# Side-chain changes in a minibinder for an AraC effector-binding domain

The target is an AraC effector-binding domain-containing protein.

Target sequence: MIDTPTLVKTHRQPTAVIHLTIPRDQMQSVMGSAIHEVMGVVGAEGVVPQDALFAYHLRLEPGIFDFEVGVPVAELITPNGRVIPSHLPAAMVVRTVYHGHYDGLAEAWGQLDQWIADNGHEPVGDFWEVYQAGPETGDDTSKWRTELNRPIK

Starting binder sequence: GTDELKKKVRKIFPKPEDKRVAEKFLAMLPTLERKQKEGYTADEIMYKLRYWFKAAYMIAWFNGVDLSKKIKKYRKEVKEWLEQ

This is the structural model for those sequences.
């Protein structure tokens, strides 16, 4: 279930990320390791995450995910292994919050994209999700919150 | 030092499969010590690192392991260590 979408102007945000291009069925097997590596580098370098973990999908393509996983940071980092400096974009986005387990994210994105079409907006090819509340809240997935951001023209 | 906290972390995560998780939690200890030396309170440090702790639950979840109880204990031990 998603909240009523709103239009939000975002600003370019520095990030510390790992960039992955993977078959979609490998997401579960690589995501934990990637997050672990980003947060290990960030923690060891004394960099304080400025907001929750995100996945920034650079494009929609059948069968693959092409995305950056990481956290916003106050200043650009120096590359360290796979962890690189990047940005979340400055854009006009249609934003909502999905309530539920991550298995429902594909449907939630479909509902957001339908709302975008119904309201006469044209999406750009990228999008990102911010994991605002998840496993740290416990097993009641009705308390999980994922922010969805779809840039528009 | 962080030696006492390192011992507690290893006790919380004793299993070989836990070792990968434990080593990354150990990687944050220099940052905790640095912030304490800079004069931040335990509450300020825990607030600044809230997103780091949230990410730890995500790591466990994607690895298919229920480490929520151990991560809660780790977070508590970190806060108590910072309050010494």

All structures and binding outcomes here are computed predictions, not measurements.

## 1. Arg20 to Gln

Binder Arg20, in helix 2, makes a backbone hydrogen bond with target His36. Predicted binding improves after the change to Gln, and this design becomes the current lead. Gln20 keeps that bond, rests against His36 and hydrogen-bonds to target Ser33. Binder Glu23 also engages His36, while some contacts elsewhere lapse. An uncharged side chain may settle more easily here.

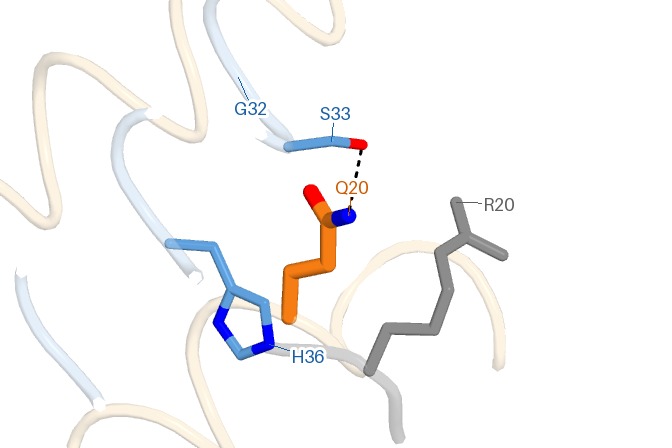
Arg20 to Gln, with the old side chain gray, the new one orange, and target Gly32, Ser33 and His36 blue. Dashes in these pictures mark polar contacts in a single prediction; the discussion ignores those that don't recur across predictions.

## 2. Lys35 to Leu

Binder Lys35, in helix 2, only grazes target Val48. Built from the current lead, the Leu variant is the stronger predicted binder and is carried forward. Leu35 has no lasting target contact, so the contacts do not explain the gain.

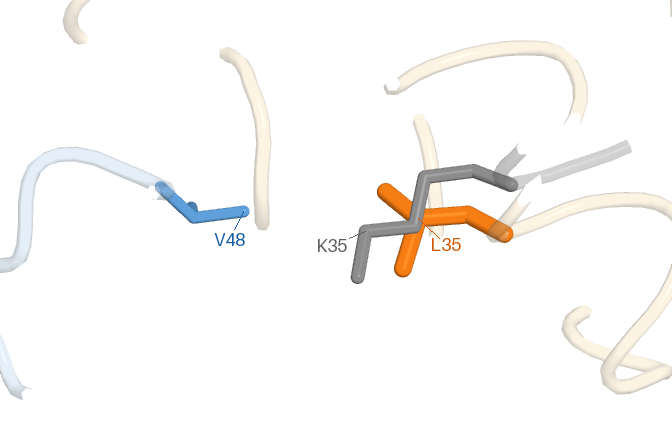
Lys35 to Leu, shown with target Val48.

## 3. Trp52 to Ile

Binder Trp52, in helix 3, covers target Met39, Val42, Gly43 and Pro49. After the change to Ile, the design is expected to bind as before, so Trp stays. Ile52 still reaches Met39 and Pro49, which suggests that a smaller hydrophobic group supplies enough packing.

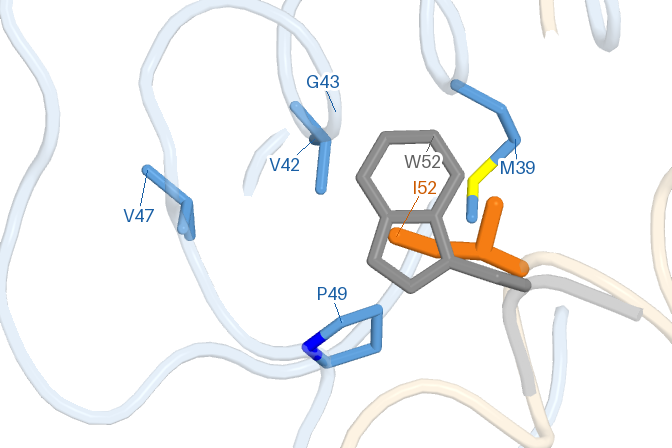
Trp52 to Ile, with target Met39, Val42, Gly43 and Pro49.

## 4. Tyr57 to Phe

Binder Tyr57, in helix 3, lies against target Pro135 and Glu136. Once Phe is introduced, the modelled interaction weakens, and the change is dropped. Phe57 touches the same residues, while binder Gln20 loses its backbone bond with target His36. The hydroxyl appears useful, although the local contacts do not show why.

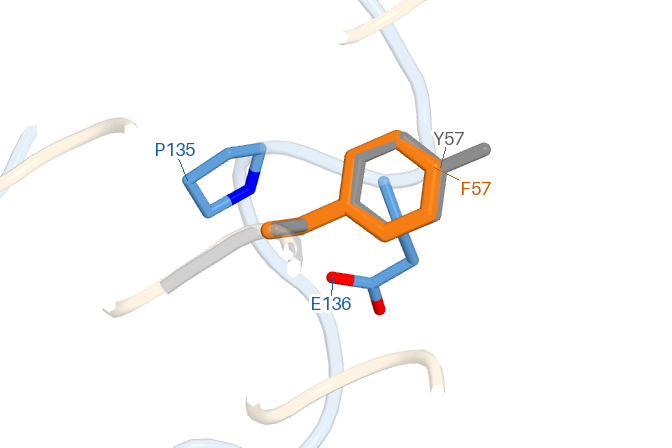
Tyr57 to Phe, beside target Pro135 and Glu136.

## 5. Tyr51 to Arg

Binder Tyr51, in helix 3, lines the target loop from Pro49 to Ala52 and hydrogen-bonds to Asp51. With Arg, the predicted hold loosens, so Tyr remains. Arg51 forms a salt bridge with target Asp51 and bonds to its backbone, but leaves Gln50 and Ala52. The charge pair may not repay the cost of desolvating and ordering a long, charged side chain.

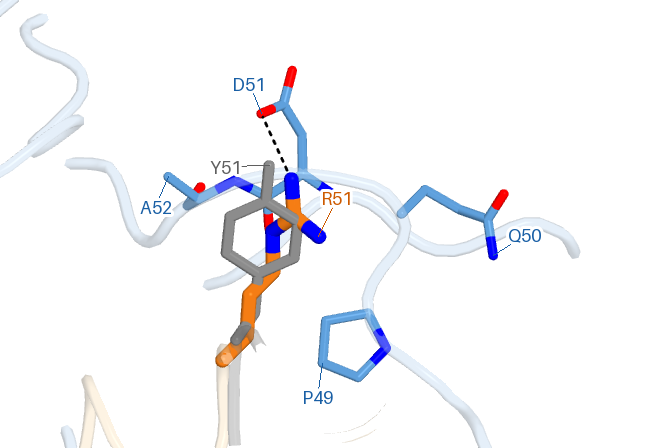
Tyr51 to Arg, with target Pro49, Gln50, Asp51 and Ala52.

## 6. Met58 to Val

Binder Met58, in helix 3, sits among target Leu53, Tyr102, Tyr131 and Pro135. Val makes for a worse predicted binder and is set aside. Of those partners, it retains only Leu53. A short, branched side chain probably cannot fill the hydrophobic space that flexible methionine reaches.

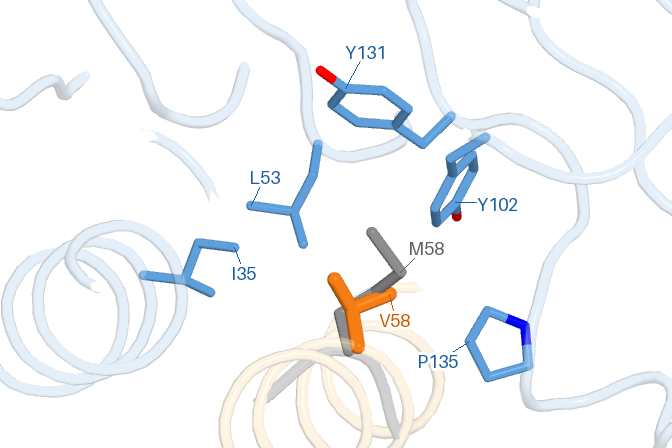
Met58 to Val, with target Ile35, Leu53, Tyr102, Tyr131 and Pro135.

## 7. Gln20 to Glu

In the current lead, Gln20 contacts target Ser33 and His36. Computed binding deteriorates sharply after the change to Glu, so Gln is kept. Glu20 stays against His36, but the Ser33 hydrogen bond disappears, as does the bond from binder Glu23 to His36. Since Gln and Glu have nearly the same shape, charge is the likely cause, perhaps through repulsion with Glu23 one helical turn away.

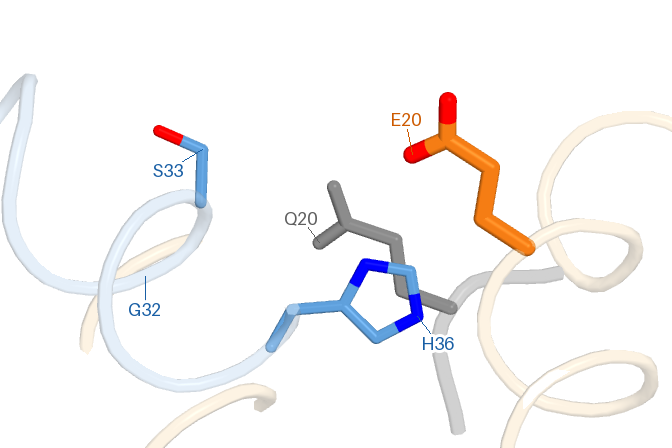
Gln20 to Glu, near target Gly32, Ser33 and His36.

## 8. Tyr51 to Ile

Binder Tyr51 offers the target's Pro49 to Ala52 loop both a ring and a hydrogen bond. The Ile variant is predicted to be neither stronger nor weaker than the current lead, which stands. Ile51 touches target Pro49, Asp51 and Ala52 without hydrogen bonding, and other contacts shift. Neither ring nor hydroxyl seems essential.

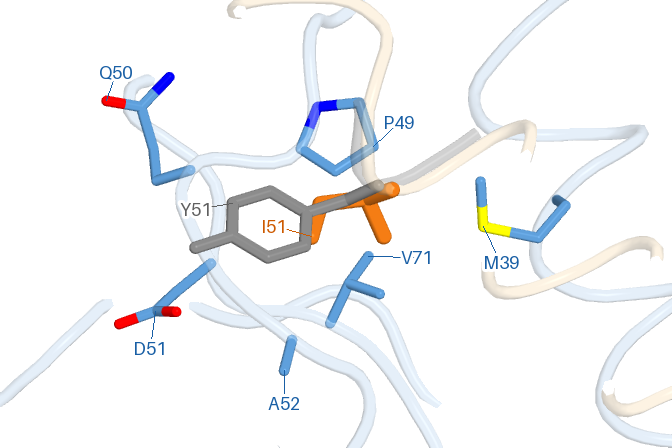
Tyr51 to Ile, with target Met39, Pro49 through Ala52, and Val71.

## 9. Tyr57 to Glu

Binder Tyr57 spans target Pro135 and Glu136. After the change to Glu, the design is predicted to bind more loosely and is not kept. Glu57 loses Pro135 and remains against Glu136. Removing a ring from the proline and bringing like charges together could both contribute.

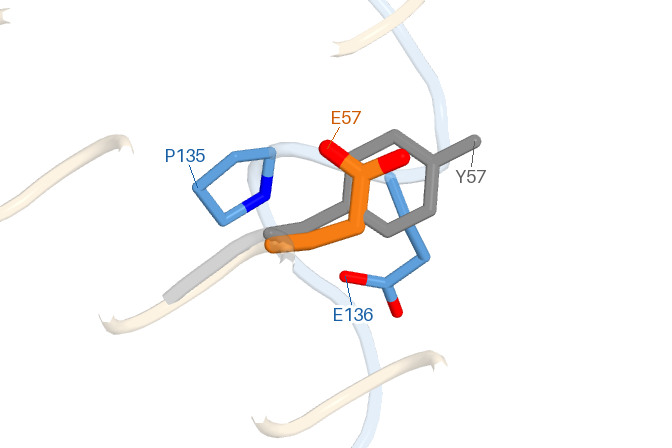
Tyr57 to Glu, beside target Pro135 and Glu136.

## 10. Phe62 to Leu

Binder Phe62, in helix 3, nestles against target Gln28, Met31 and Ile35, with a backbone hydrogen bond to Gln28. Once Leu is introduced, the predicted interaction weakens greatly, so Phe stays. Leu62 touches target Met31 and Gly32 but loses Gln28 and Ile35, and binder Glu23 disengages from target His36. Hydrophobicity alone seems insufficient: this surface probably needs the breadth of a flat ring.

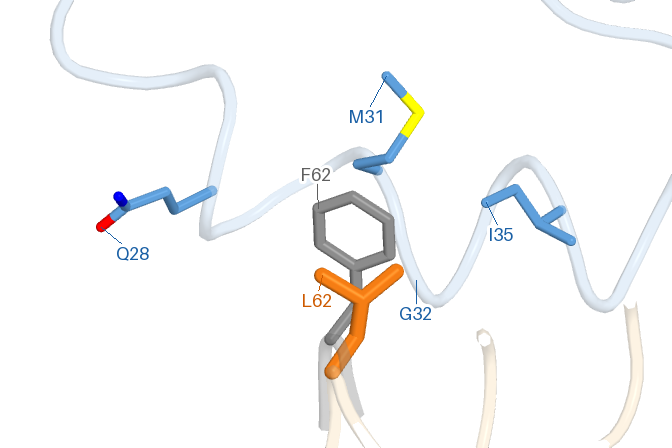
Phe62 to Leu, with target Gln28, Met31, Gly32 and Ile35.

## 11. Trp61 to Phe

Binder Trp61, in helix 3, meets target His101, Tyr102, Pro135 and Trp144. With Phe, the modelled hold is essentially unchanged, and Trp is retained. Phe61 gives up only His101, so a smaller ring apparently serves this largely aromatic patch.

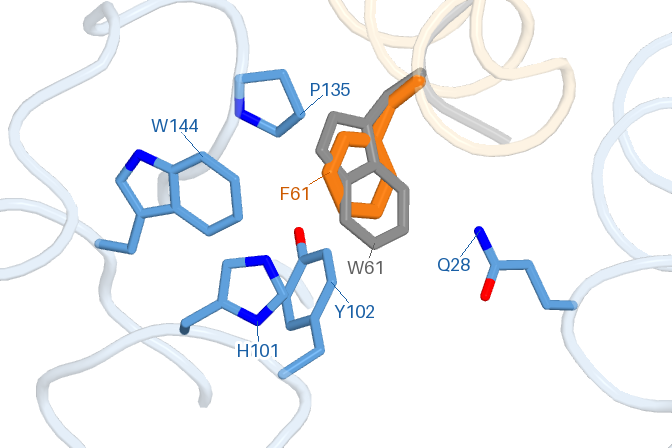
Trp61 to Phe, with target His101, Tyr102, Pro135 and Trp144.

## 12. Lys24 to Val

Binder Lys24, in helix 2, leans on target Met39. Val makes for a far better predicted binder, and this design becomes the current lead. Val24 packs against both His36 and Met39 of the target, although binder Gln20 loses its backbone bond with His36. A compact nonpolar group probably covers this surface without bringing a charge close to it.

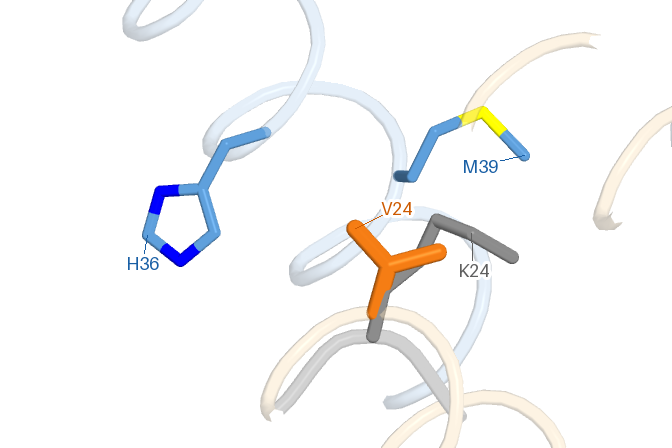
Lys24 to Val, beside target His36 and Met39.

## 13. Gln20 to Met

Binder Gln20 now hydrogen-bonds to target Ser33 and rests on His36. Predicted binding remains comparable after the change to Met, so Gln stays. Met20 touches both residues without the hydrogen bond. Taken with Arg and Glu, this suggests that neutral packing matters more here than the bond itself.

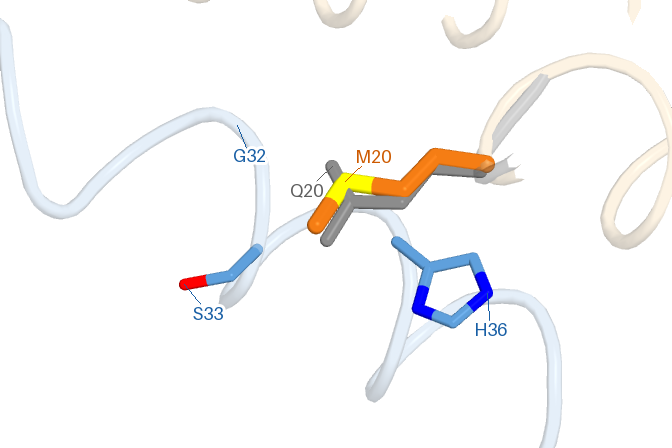
Gln20 to Met, near target Gly32, Ser33 and His36.

## 14. Tyr51 to Asn

Binder Tyr51 still lies along target Pro49 to Ala52. The Asn variant is expected to bind about as well as the current lead and does not replace it. Asn51 hydrogen-bonds to the backbone of target Asp51 and Ala52, while binder Lys54 loses its salt bridge with target Glu136. The backbone bonds may compensate for reduced packing.

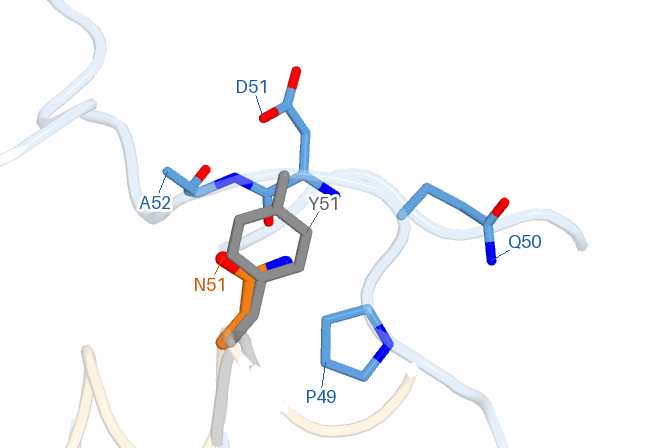
Tyr51 to Asn, with target Pro49, Gln50, Asp51 and Ala52.

## 15. Trp61 to Tyr

In the current lead, Trp61 touches target Gln28, His101, Tyr102, Pro135 and Trp144. After the change to Tyr, the design is predicted to bind much as before, and Trp remains. Tyr61 loses Gln28, hydrogen-bonds to His101 and preserves the other packing. All the rings tried reach Tyr102, Pro135 and Trp144, which may explain their similar performance.

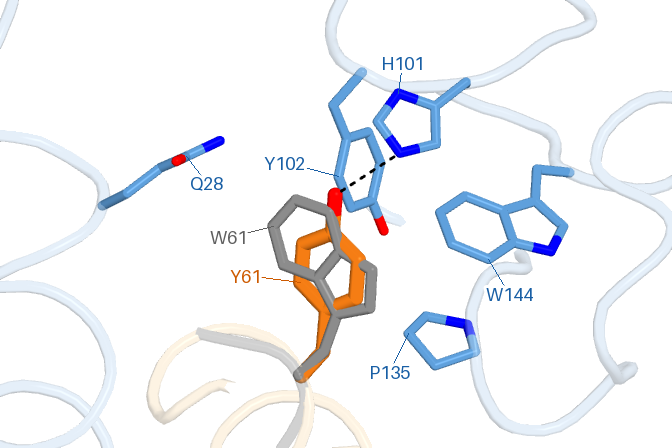
Trp61 to Tyr, with target Gln28, His101, Tyr102, Pro135 and Trp144.

## 16. Arg34 to Gly

Binder Arg34, in helix 2, hydrogen-bonds to the backbone of target Gly46. Once Gly is introduced, the computed interaction persists at about the same strength, and the current lead stands. Gly34 makes no sustained contact. The lost bond probably contributes little, as is common where water competes for polar groups.

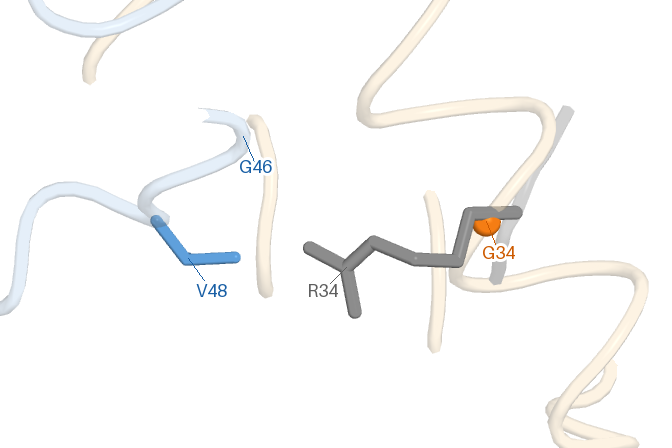
Arg34 to Gly, shown with target Gly46 and Val48.

## 17. Lys54 to Leu

Binder Lys54, in helix 3, forms a salt bridge with target Glu136 and a hydrogen bond to the backbone of Gln132. With Leu, the predicted hold is about the same, so Lys is kept. Leu54 simply rests against Glu136. The polar contacts may earn little more than it costs to desolvate the lysine.

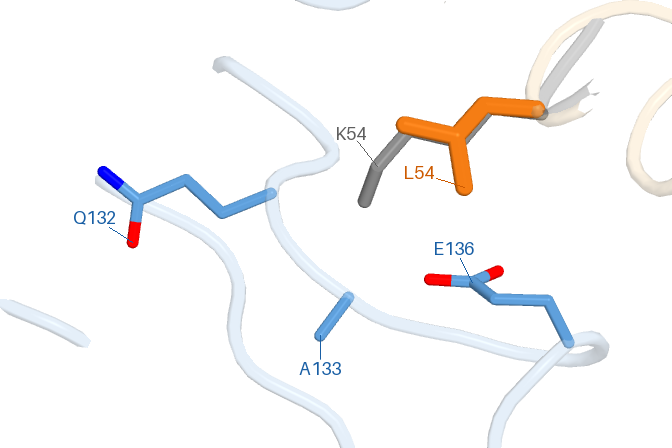
Lys54 to Leu, with target Gln132, Ala133 and Glu136.

## 18. Ile59 to Tyr

Binder Ile59, in helix 3, fits against a target helix at Gly32, Ile35 and His36. Tyr makes for a much worse predicted binder and is dropped. Tyr59 touches the same residues, but binder Gln20 loses its bond to target Ser33. Since Met20 manages without that bond, crowding by the larger ring or burial of its hydroxyl is a likelier cause.

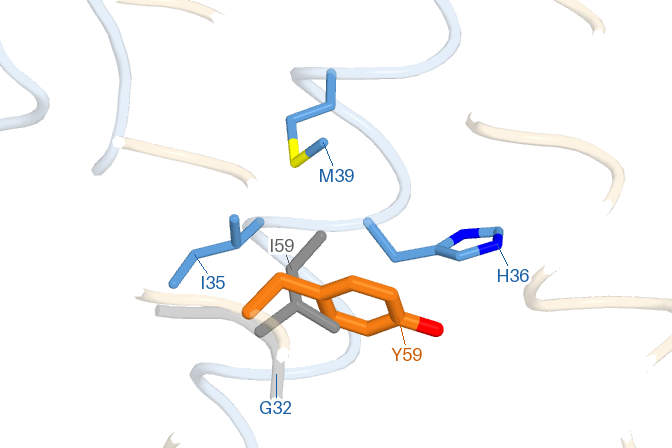
Ile59 to Tyr, with target Gly32, Ile35, His36 and Met39.

## 19. Ala55 to Ser

Binder Ala55, in helix 3, abuts target Met39. Modelled binding remains comparable after the change to Ser, and Ala stays. Ser55 keeps the contact, presumably because it is small enough for the same space.

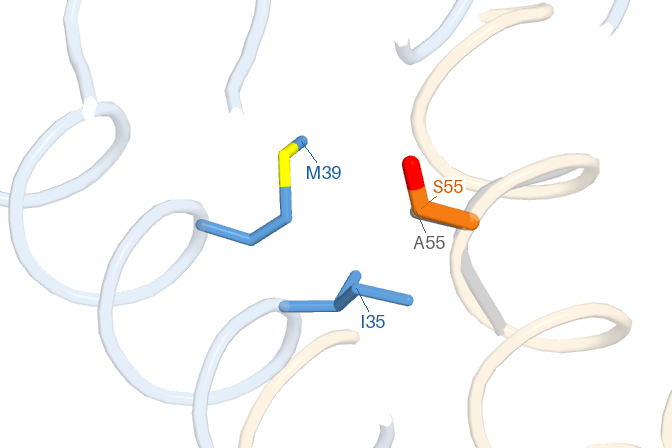
Ala55 to Ser, near target Ile35 and Met39.

## What this target wants from a binder

The best overall is design 12, which combines Arg20 to Gln, Lys35 to Leu and Lys24 to Val. It is predicted to bind far better than the start, with a confidently modelled interface.

Final binder sequence: GTDELKKKVRKIFPKPEDKQVAEVFLAMLPTLERLQKEGYTADEIMYKLRYWFKAAYMIAWFNGVDLSKKIKKYRKEVKEWLEQ

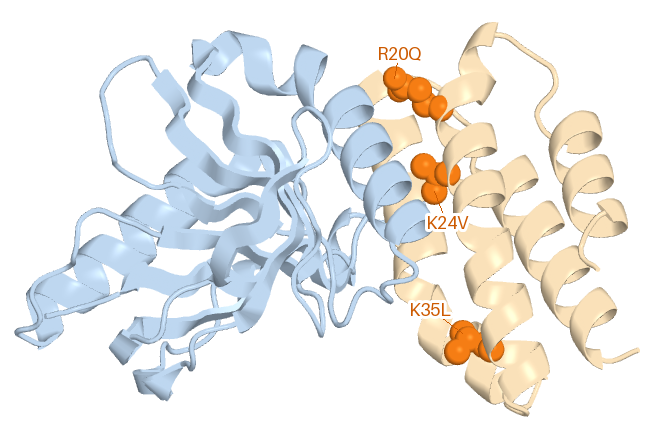
The final complex, with the target pale blue, the binder pale orange and side chains that differ from the start as orange spheres.

In binder helix 3, the predictions favor closely fitted, mostly hydrophobic side chains: Tyr57 against target Pro135 and Glu136, a long Met58 reaching target Tyr102 and Tyr131, a compact Ile59 against target Gly32, Ile35 and His36, and an aromatic Phe62 over target Gln28, Met31 and Ile35. In helix 2, they favor a small nonpolar Val24 on target His36 and Met39, and an uncharged Gln or Met at position 20. Binder Leu35 also helps, without steady target contact.

Other binder positions look more forgiving when changed singly. Position 61 accepts Trp, Phe or Tyr, 52 accepts Trp or Ile, 51 accepts Tyr, Ile or Asn, and 55 accepts Ala or Ser. The polar contacts of Arg34 and Lys54 each appear dispensable.

The predictions weigh most heavily against Glu at binder position 20, Lys at 24, Tyr at 59 and Leu at 62. They also disfavor Arg at 20 or 51, Phe or Glu at 57, and Val at 58. Overall, they favor well-fitted, uncharged packing over added salt bridges.